The binder covered a mostly helical patch on a DUF2795 domain-containing protein from Streptomyces. On one side of the patch, a helix near the N-terminus presented a proline and an isoleucine beside a glutamine and a lysine. On the other, a helix near the C-terminus and its flanking loops mixed acidic and basic side chains with another proline and a phenylalanine.

Target sequence: MGKINNPIELQKALGGVDYPADRDTLVENAKKKGAKEEVVKELSALKKDRFDGPDDVSRAVFGKGG

Starting minibinder, 87 residues: PSELERMALTAEFNERLLDFIIALGAAARNPSKEGEVRIPVREFREVQARARGIPELQANARDARDLLTATYPGSSVAQRILAEAFQ

Modelled complex:
């Protein structure tokens, strides 16, 4: 499994990020927080490169359109 | 509940939690959106109630409360929404 199923795992990885943030900043922060490999991989694969908050990141990772 | 029913409830719990996380953050960034949390808060409270008999989901709810509370320490809007969602 290479996908995140628990939304809280993502929120843990985003602790301490200053927004707006780019993708590389999110990836570096997740690694520093000891996030699981699937979290780091999902963040690295994001097409969007500018995020205004952790809700914005969650929307991108989980594909919520609504 | 059967294993299939437990798996379905877990998936629903995660979906409602995700919707809540997104709505909470939007309101924290733009307080005029506080009213838009009403449905996400209600639905997450409902799934939490249905999950009362599942220790793993209860633990996940407590972890979510603690983490999200720490995520928005300077937002009175977010703290008020969190207090309502985790009653």
């Amino acid at each position: 499994m290479g996908k995140i199923n628990n939304p809280i795992e993502l929120q843990k990885a985003l602790g301490g990020v200053d927004y707006p943030a780019d993708r590389d900043t999110l990836v570096e922060n997740a690694k520093k927080k000891g996030a699981k490999e699937e979290v780091v991989k999902e963040l690295s694969a994001l097409k969007k490169d500018r995020f205004d908050g952790p809700d914005d990141v969650s929307r991108a990772v989980f594909g919520k359109g609504g | 509940p059967s294993e299939l029913e437990r798996m379905a409830l877990t998936a629903e719990f995660n979906e409602r939690l995700l919707d809540f996380i997104i709505a909470l953050g939007a309101a924290a960034r733009n307080p005029s959106k506080e009213g838009e949390v009403r449905i996400p808060v209600r639905e997450f409270r409902e799934v939490q109630a249905r999950a009362r008999g599942i220790p793993e989901l209860q633990a996940n709810a407590r972890d979510a409360r603690d983490l999200l509370t720490a995520t928005y320490p300077g937002s009175s809007v977010a703290q008020r929404i969190l207090a309502e969602a985790f009653q």

The binder's helix 1 laid L17, L18, I21 and I22 across the patch, while its E15 and D19 paired with target K64 and its R29 with target D55. Helix 3 and the following loop met target I8, Q11, K12 and P54. All structures and binding outcomes here were computed, and none was measured at the bench. Each variant was built on, and compared with, the best design up to that point, called the baseline.

A26R+R45K+D63E: a better binder, according to the prediction. On binder helix 3, D63 had made no lasting contact, whereas E63, longer by one carbon, rested against target I8 and formed a salt bridge with K12. Binder position 26 only grazed target D55 before and after, position 45 stayed out of the interface, and L18 lost touch with target P7. The glutamate's reach offered a plausible explanation, though this variant could not separate the changes. All three entered the baseline.

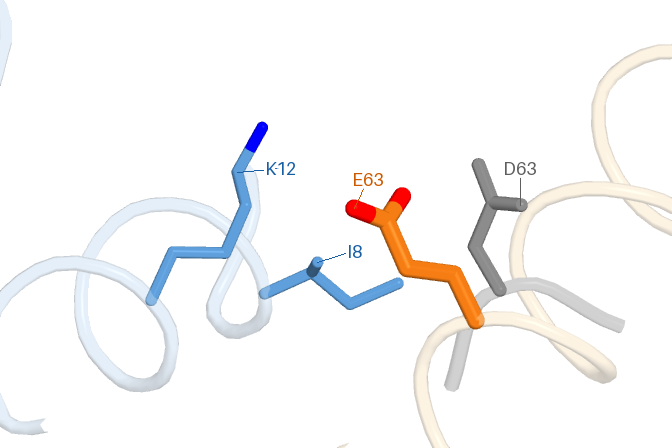
D63E beside target I8 and K12, with the old side chain in gray, the new one in orange and target residues in blue. In every panel, a dashed line is a polar contact in that particular model; the description keeps to bonds found in a majority of the models.

Versus the baseline, the L67Y variant was predicted to be the weaker binder. Tyrosine lay against target K12 from helix 3, as leucine had, but binder L17 came away from target I8. The bulkier ring may have disturbed the packing nearby, and leucine stayed.

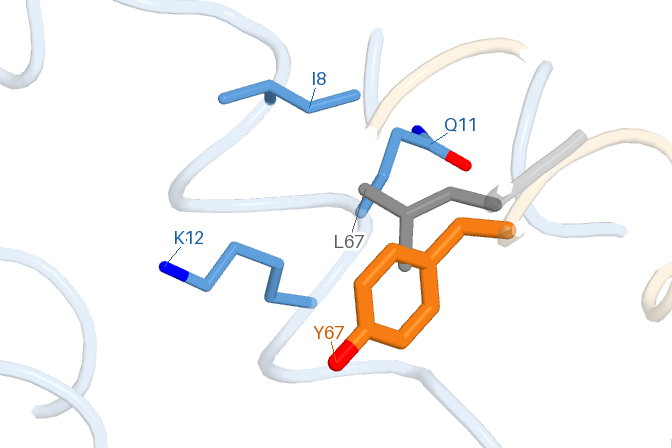
L67Y with target I8, Q11 and K12.

With I21L, the design was expected to bind better. Both isomers touched target Q11 from helix 1, but binder L18 now regained target P7 and binder L67 reached target I8. Moving the side chain's branch away from the backbone perhaps let both helices settle more closely. The change was kept.

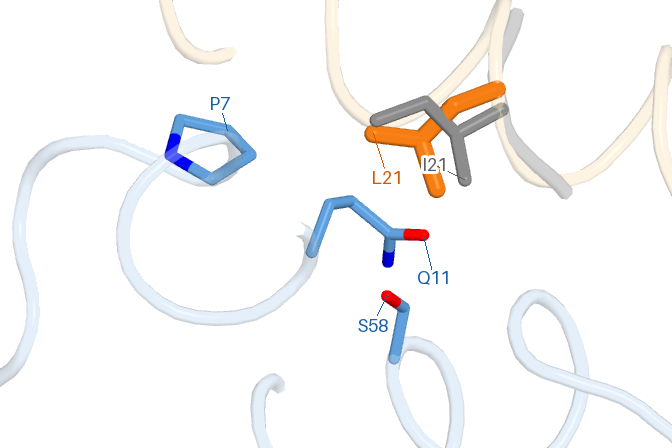
I21L among target P7, Q11 and S58.

R29E: a far worse binder in the prediction. The helix 1 arginine had leaned on target D52 and formed a salt bridge with D55, and glutamate held neither. Binder L18 and L67 also lost their newly gained contacts. Placing a negative charge beside these aspartates probably turned attraction into repulsion, and the change was dropped.

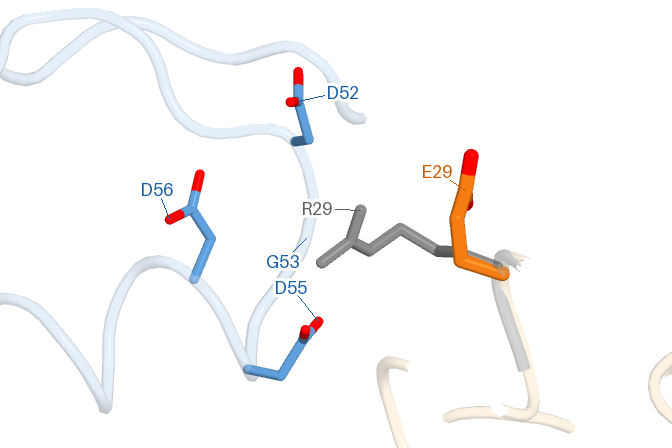
R29E near target D52, G53, D55 and D56.

Against the baseline, R26K+E63N+L67Y was modelled as the weaker binder. N63 gave up the salt bridge to target K12, and K26 merely brushed target D55. Y67 gained a hydrogen bond to the backbone of target Q11 but left I8, which binder L68 now touched. Tyrosine had already fared poorly alone, and the missing charge pair may have contributed too. None of these changes was retained.

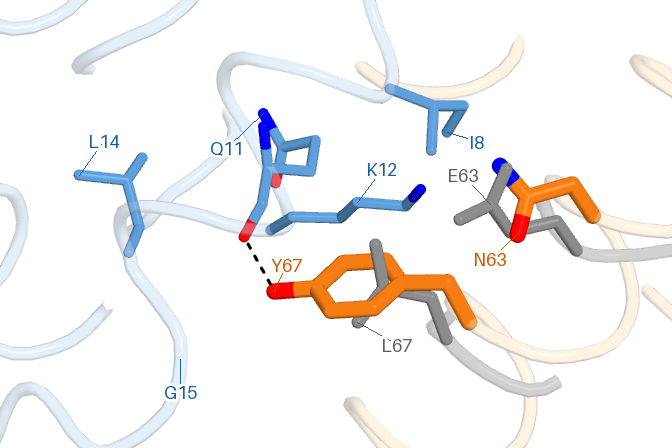
L67Y and E63N with target I8, Q11, K12, L14 and G15.

Once A8R was made, computed binding was worse, so alanine remained. Neither side chain at this early helix 1 position held on to the target. Binder R29 came near the similarly charged target R59, but the contacts offered no clear explanation.

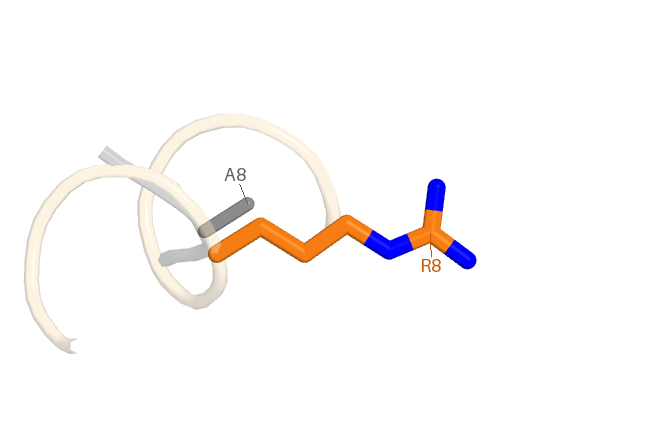
A8R on the binder, with no target residue close enough to be drawn.

G25H+E63I+L68S: predicted to bind far worse, and discarded. H25 pressed against target P54 and D55, where glycine had hardly reached, and S68 turned a faint touch on target Q11 into a hydrogen bond. Binder R26 and R29 added contacts as well. However, I63 kept target I8 without the K12 salt bridge, and binder L67 slipped off I8. The new contacts apparently did not make up for those losses.

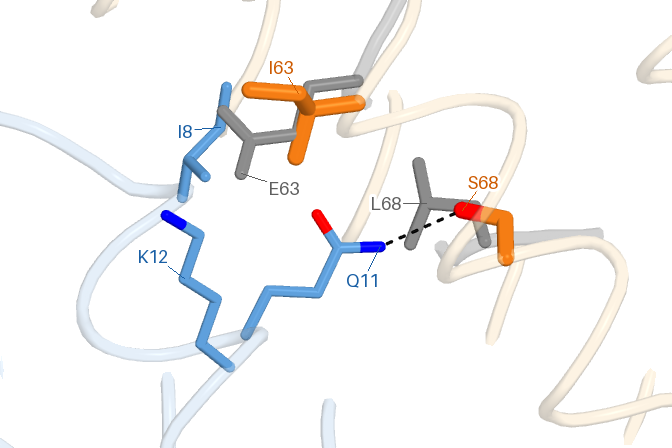
E63I and L68S beside target I8, Q11 and K12.

Compared with the baseline, L21T+A64R+T71N was a far weaker binder by prediction and was set aside. Binder L21 had touched target Q11, A64 had sat against target I8, and T71 had skimmed target P54. The variant could not be placed reliably, so its contacts were unknown. Crowding a long, charged arginine against isoleucine was one possible cause.

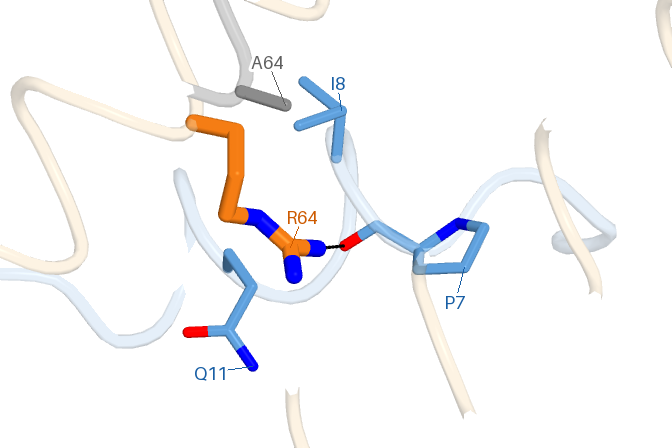
A64R with target P7, I8 and Q11.

With L67V in place, the design was predicted to bind better. Valine preserved leucine's contacts with target I8, Q11 and K12, and binder L21 gained target P7. The shorter hydrophobic side chain may have allowed a snugger fit, even though binder R29 and E63 approached like charges on target R59 and E9, respectively. V67 joined the baseline.

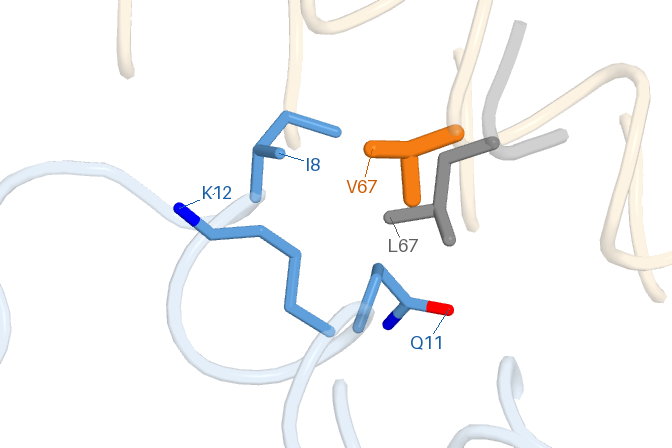
L67V next to target I8, Q11 and K12.

L18R+R29E+E63R: much worse predicted binding, with no dependable model of the complex. Binder L18 had nestled among target P7, F62 and K64, while R29 and E63 had paired with target D55 and K12. The variant put a charge into a largely nonpolar contact and reversed the binder's side of both salt bridges. Any of these could have hurt, and the baseline stood.

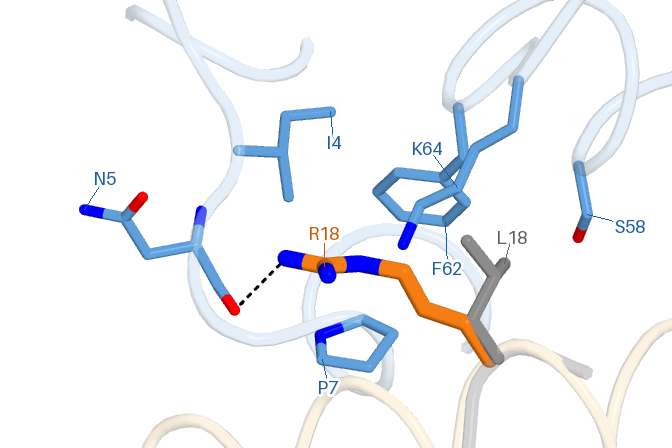
L18R amid target I4, N5, P7, S58, F62 and K64.

Relative to the baseline, A64I was computed to be much the weaker binder. Alanine on helix 3 had touched target I8, and isoleucine reached Q11 as well, but binder L18 and L21 both lost target P7. The extra bulk likely acted as a wedge that held helix 1 away. Alanine was retained.

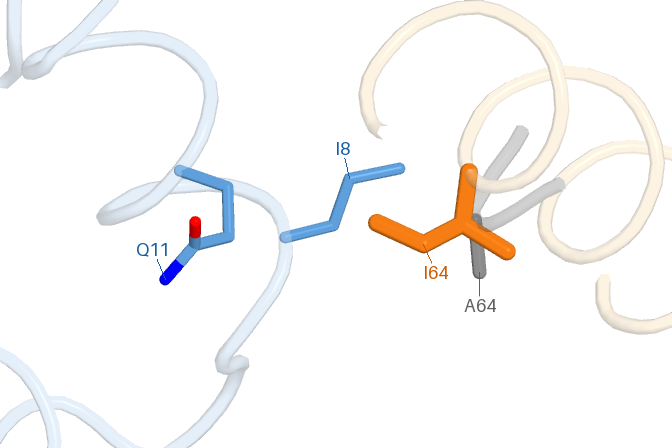
A64I beside target I8 and Q11.

When E63Q was made, the design was expected to bind worse. Glutamine still rested on target I8 but lost both the packing and the salt bridge with K12, and binder L21 left target P7. Because the two side chains are nearly the same size, this suggested that the charge was worth keeping despite nearby target E9. Glutamate stayed.

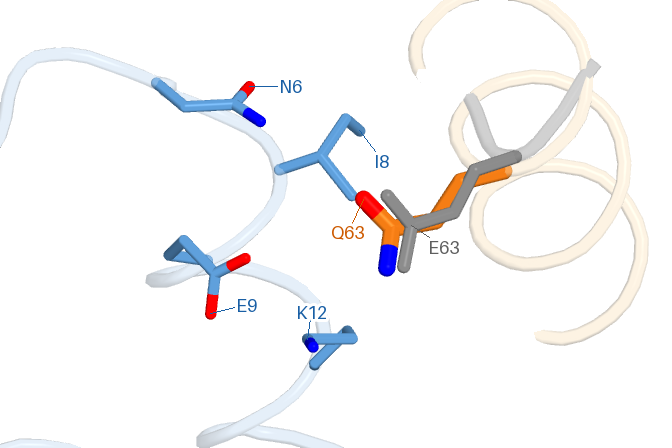
E63Q with target N6, I8, E9 and K12.

T71N: a poorer binder as modelled, and not adopted. At the end of helix 3, threonine had lain against target P54, whereas asparagine formed a hydrogen bond to the backbone of target Q11. Binder R26 and L68 picked up contacts, but E63 no longer packed against target K12. Threonine's methyl group may have suited the proline ring better than a polar amide did.

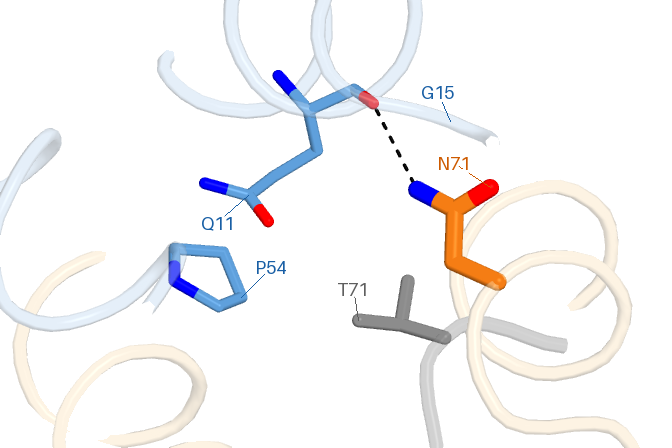
T71N near target Q11, G15 and P54.

Versus the baseline, L18K+R26K+R29M was predicted to be far weaker and was rejected. K18 kept target P7 and F62 but lost K64, possibly through repulsion between the lysines. M29 touched target D55 without a salt bridge and let go of D52, while K26 made no stable contact. Binder I22 also shifted from target R59 and K64 to F62. Removing the arginines near target R59 evidently did not compensate.

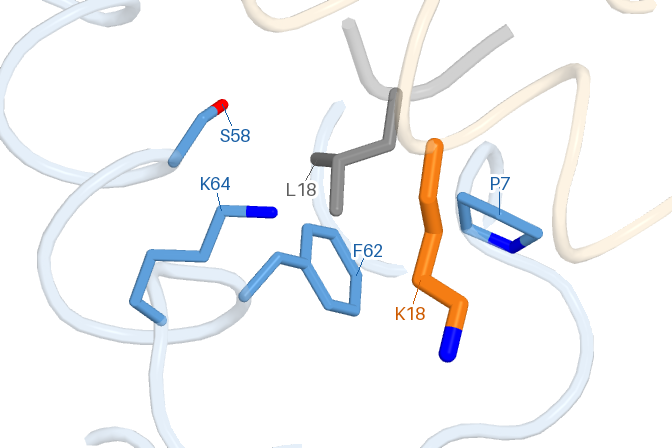
L18K among target P7, S58, F62 and K64.

With N14A+L17Y+V67T, modelled binding was far worse. A14 still touched target P7 but could not make asparagine's hydrogen bond to the backbone of target N5. Y17 kept target P7 and I8 and added a hydrogen bond to Q11, while T67 lost all of valine's contacts. Binder L21 also left target P7 and Q11, perhaps displaced by the tyrosine ring. The baseline was unchanged.

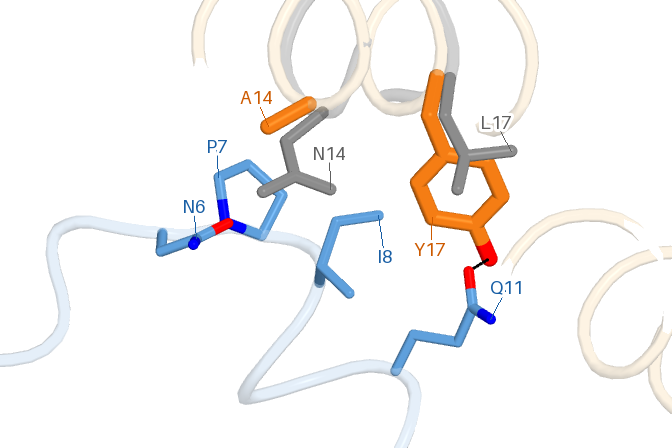
L17Y and N14A with target N6, P7, I8 and Q11, the old binder overlaid on the new pose.

N14Q+L21M+T71I: expected to be a worse binder, and left behind. Q14 lay against target N6 and P7 but lacked the hydrogen bond to N5. M21 added target I8 as binder L17 lost it, and I71 reached target Q11 while keeping P54. These larger side chains touched more of the target, but may have fitted it less precisely.

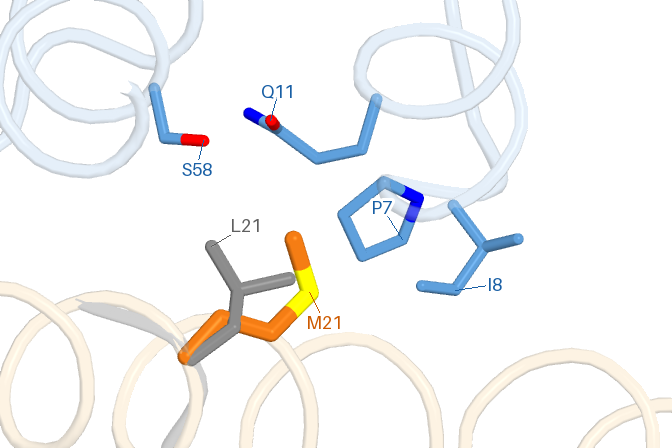
L21M beside target P7, I8, Q11 and S58.

Set against the baseline, V67E+L68N+Y72E was by far the weaker predicted binder. E67 stayed on target Q11 and K12 but lost I8, and N68 traded I8 for a hydrogen bond to Q11. In the binder's loop, E72 lost tyrosine's contact with target P54, and neighbouring T71 lost it too. Polar groups probably made poor partners for these nonpolar spots, and none was kept.

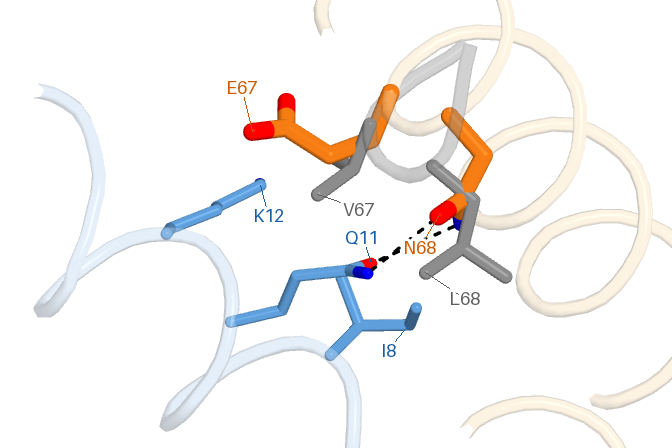
V67E and L68N with target I8, Q11 and K12.

After R26Y, the design was expected to bind far worse, and no trustworthy pose emerged. The helix 1 arginine had merely sat near the like charge of target R59, so its contacts did not explain the size of the drop. A rigid ring may have been hard to accommodate there. Arginine remained.

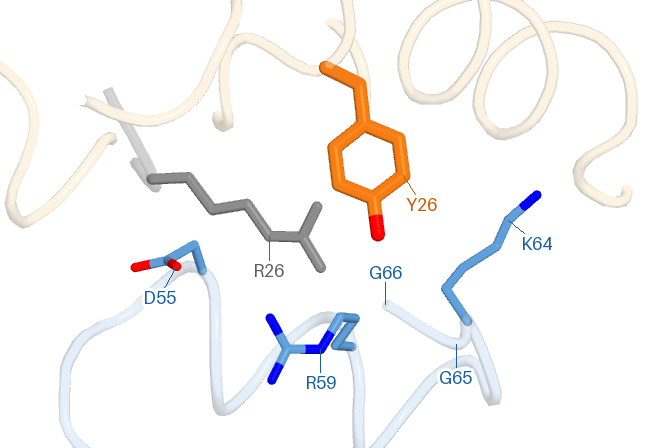
R26Y near target D55, R59, K64, G65 and G66, with the variant superimposed on the earlier design's pose.

L21V+R26E+L68Y: a far worse binder by computation, and not carried forward. E26 formed a salt bridge with target R59 but also approached the negative D55. V21 lost target P7 and Q11, while Y68 left target I8 to touch Q11 and hydrogen bond to the backbone of P7. Binder V67 lost I8 as well. The new polar bonds seemingly could not replace the hydrophobic packing.

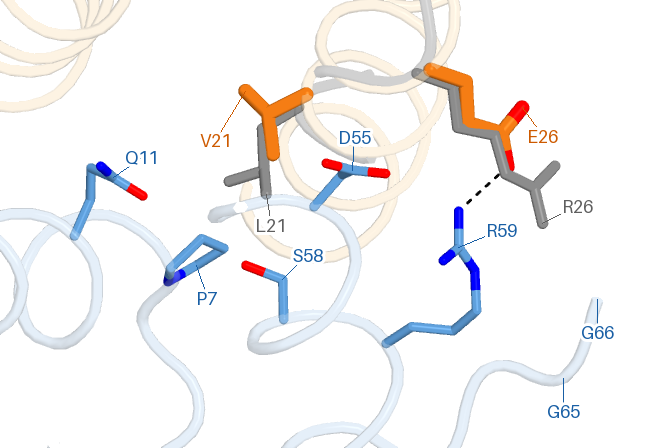
R26E and L21V with target P7, Q11, D55, S58, R59, G65 and G66.

The best design overall carried I21L+A26R+R45K+D63E+L67V. It was predicted to bind far better than the starting design, with a confidently modelled interface.

Final sequence: PSELERMALTAEFNERLLDFLIALGRAARNPSKEGEVRIPVREFKEVQARARGIPELQANAREARDVLTATYPGSSVAQRILAEAFQ

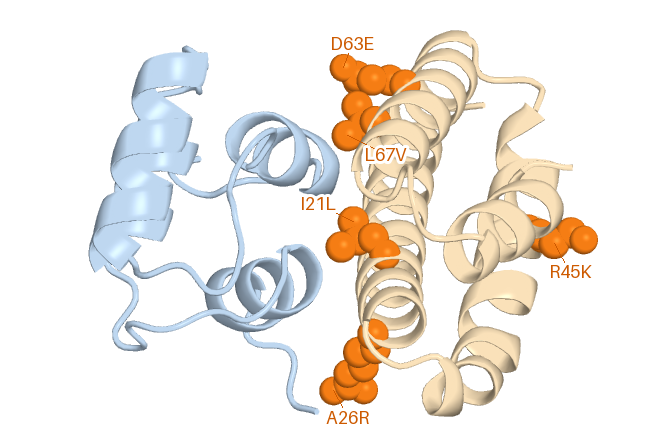
The whole final complex, with the target in pale blue, the binder in pale orange and side chains that differ from the start as orange spheres.

For this target, the predictions favored a closely fitted hydrophobic surface over P7, I8 and Q11. The binder supplied it with leucines at 17, 18, 21 and 68, alanine at 64 and valine at 67. Single changes showed that shape mattered: leucine was preferred to isoleucine at 21, alanine to isoleucine at 64, and valine to leucine at 67, where tyrosine was also a step down from leucine.

Around that core, they favored binder R29 facing target D52 and D55, and binder E63 facing target K12. Binder T71 and Y72 covered target P54, while N14 bonded to the backbone of target N5, although Y72 and N14 were only changed in combinations. Binder D19 and I22 held target K64 but were never varied.

The things to avoid, as predicted, were bulk at binder positions 64 and 67, tyrosine at 26, reversal of the charge at 29 and loss of the charge at 63. Variants that gained a hydrogen bond or salt bridge while giving up packing on target P7, I8 or P54 usually had weaker predicted binding.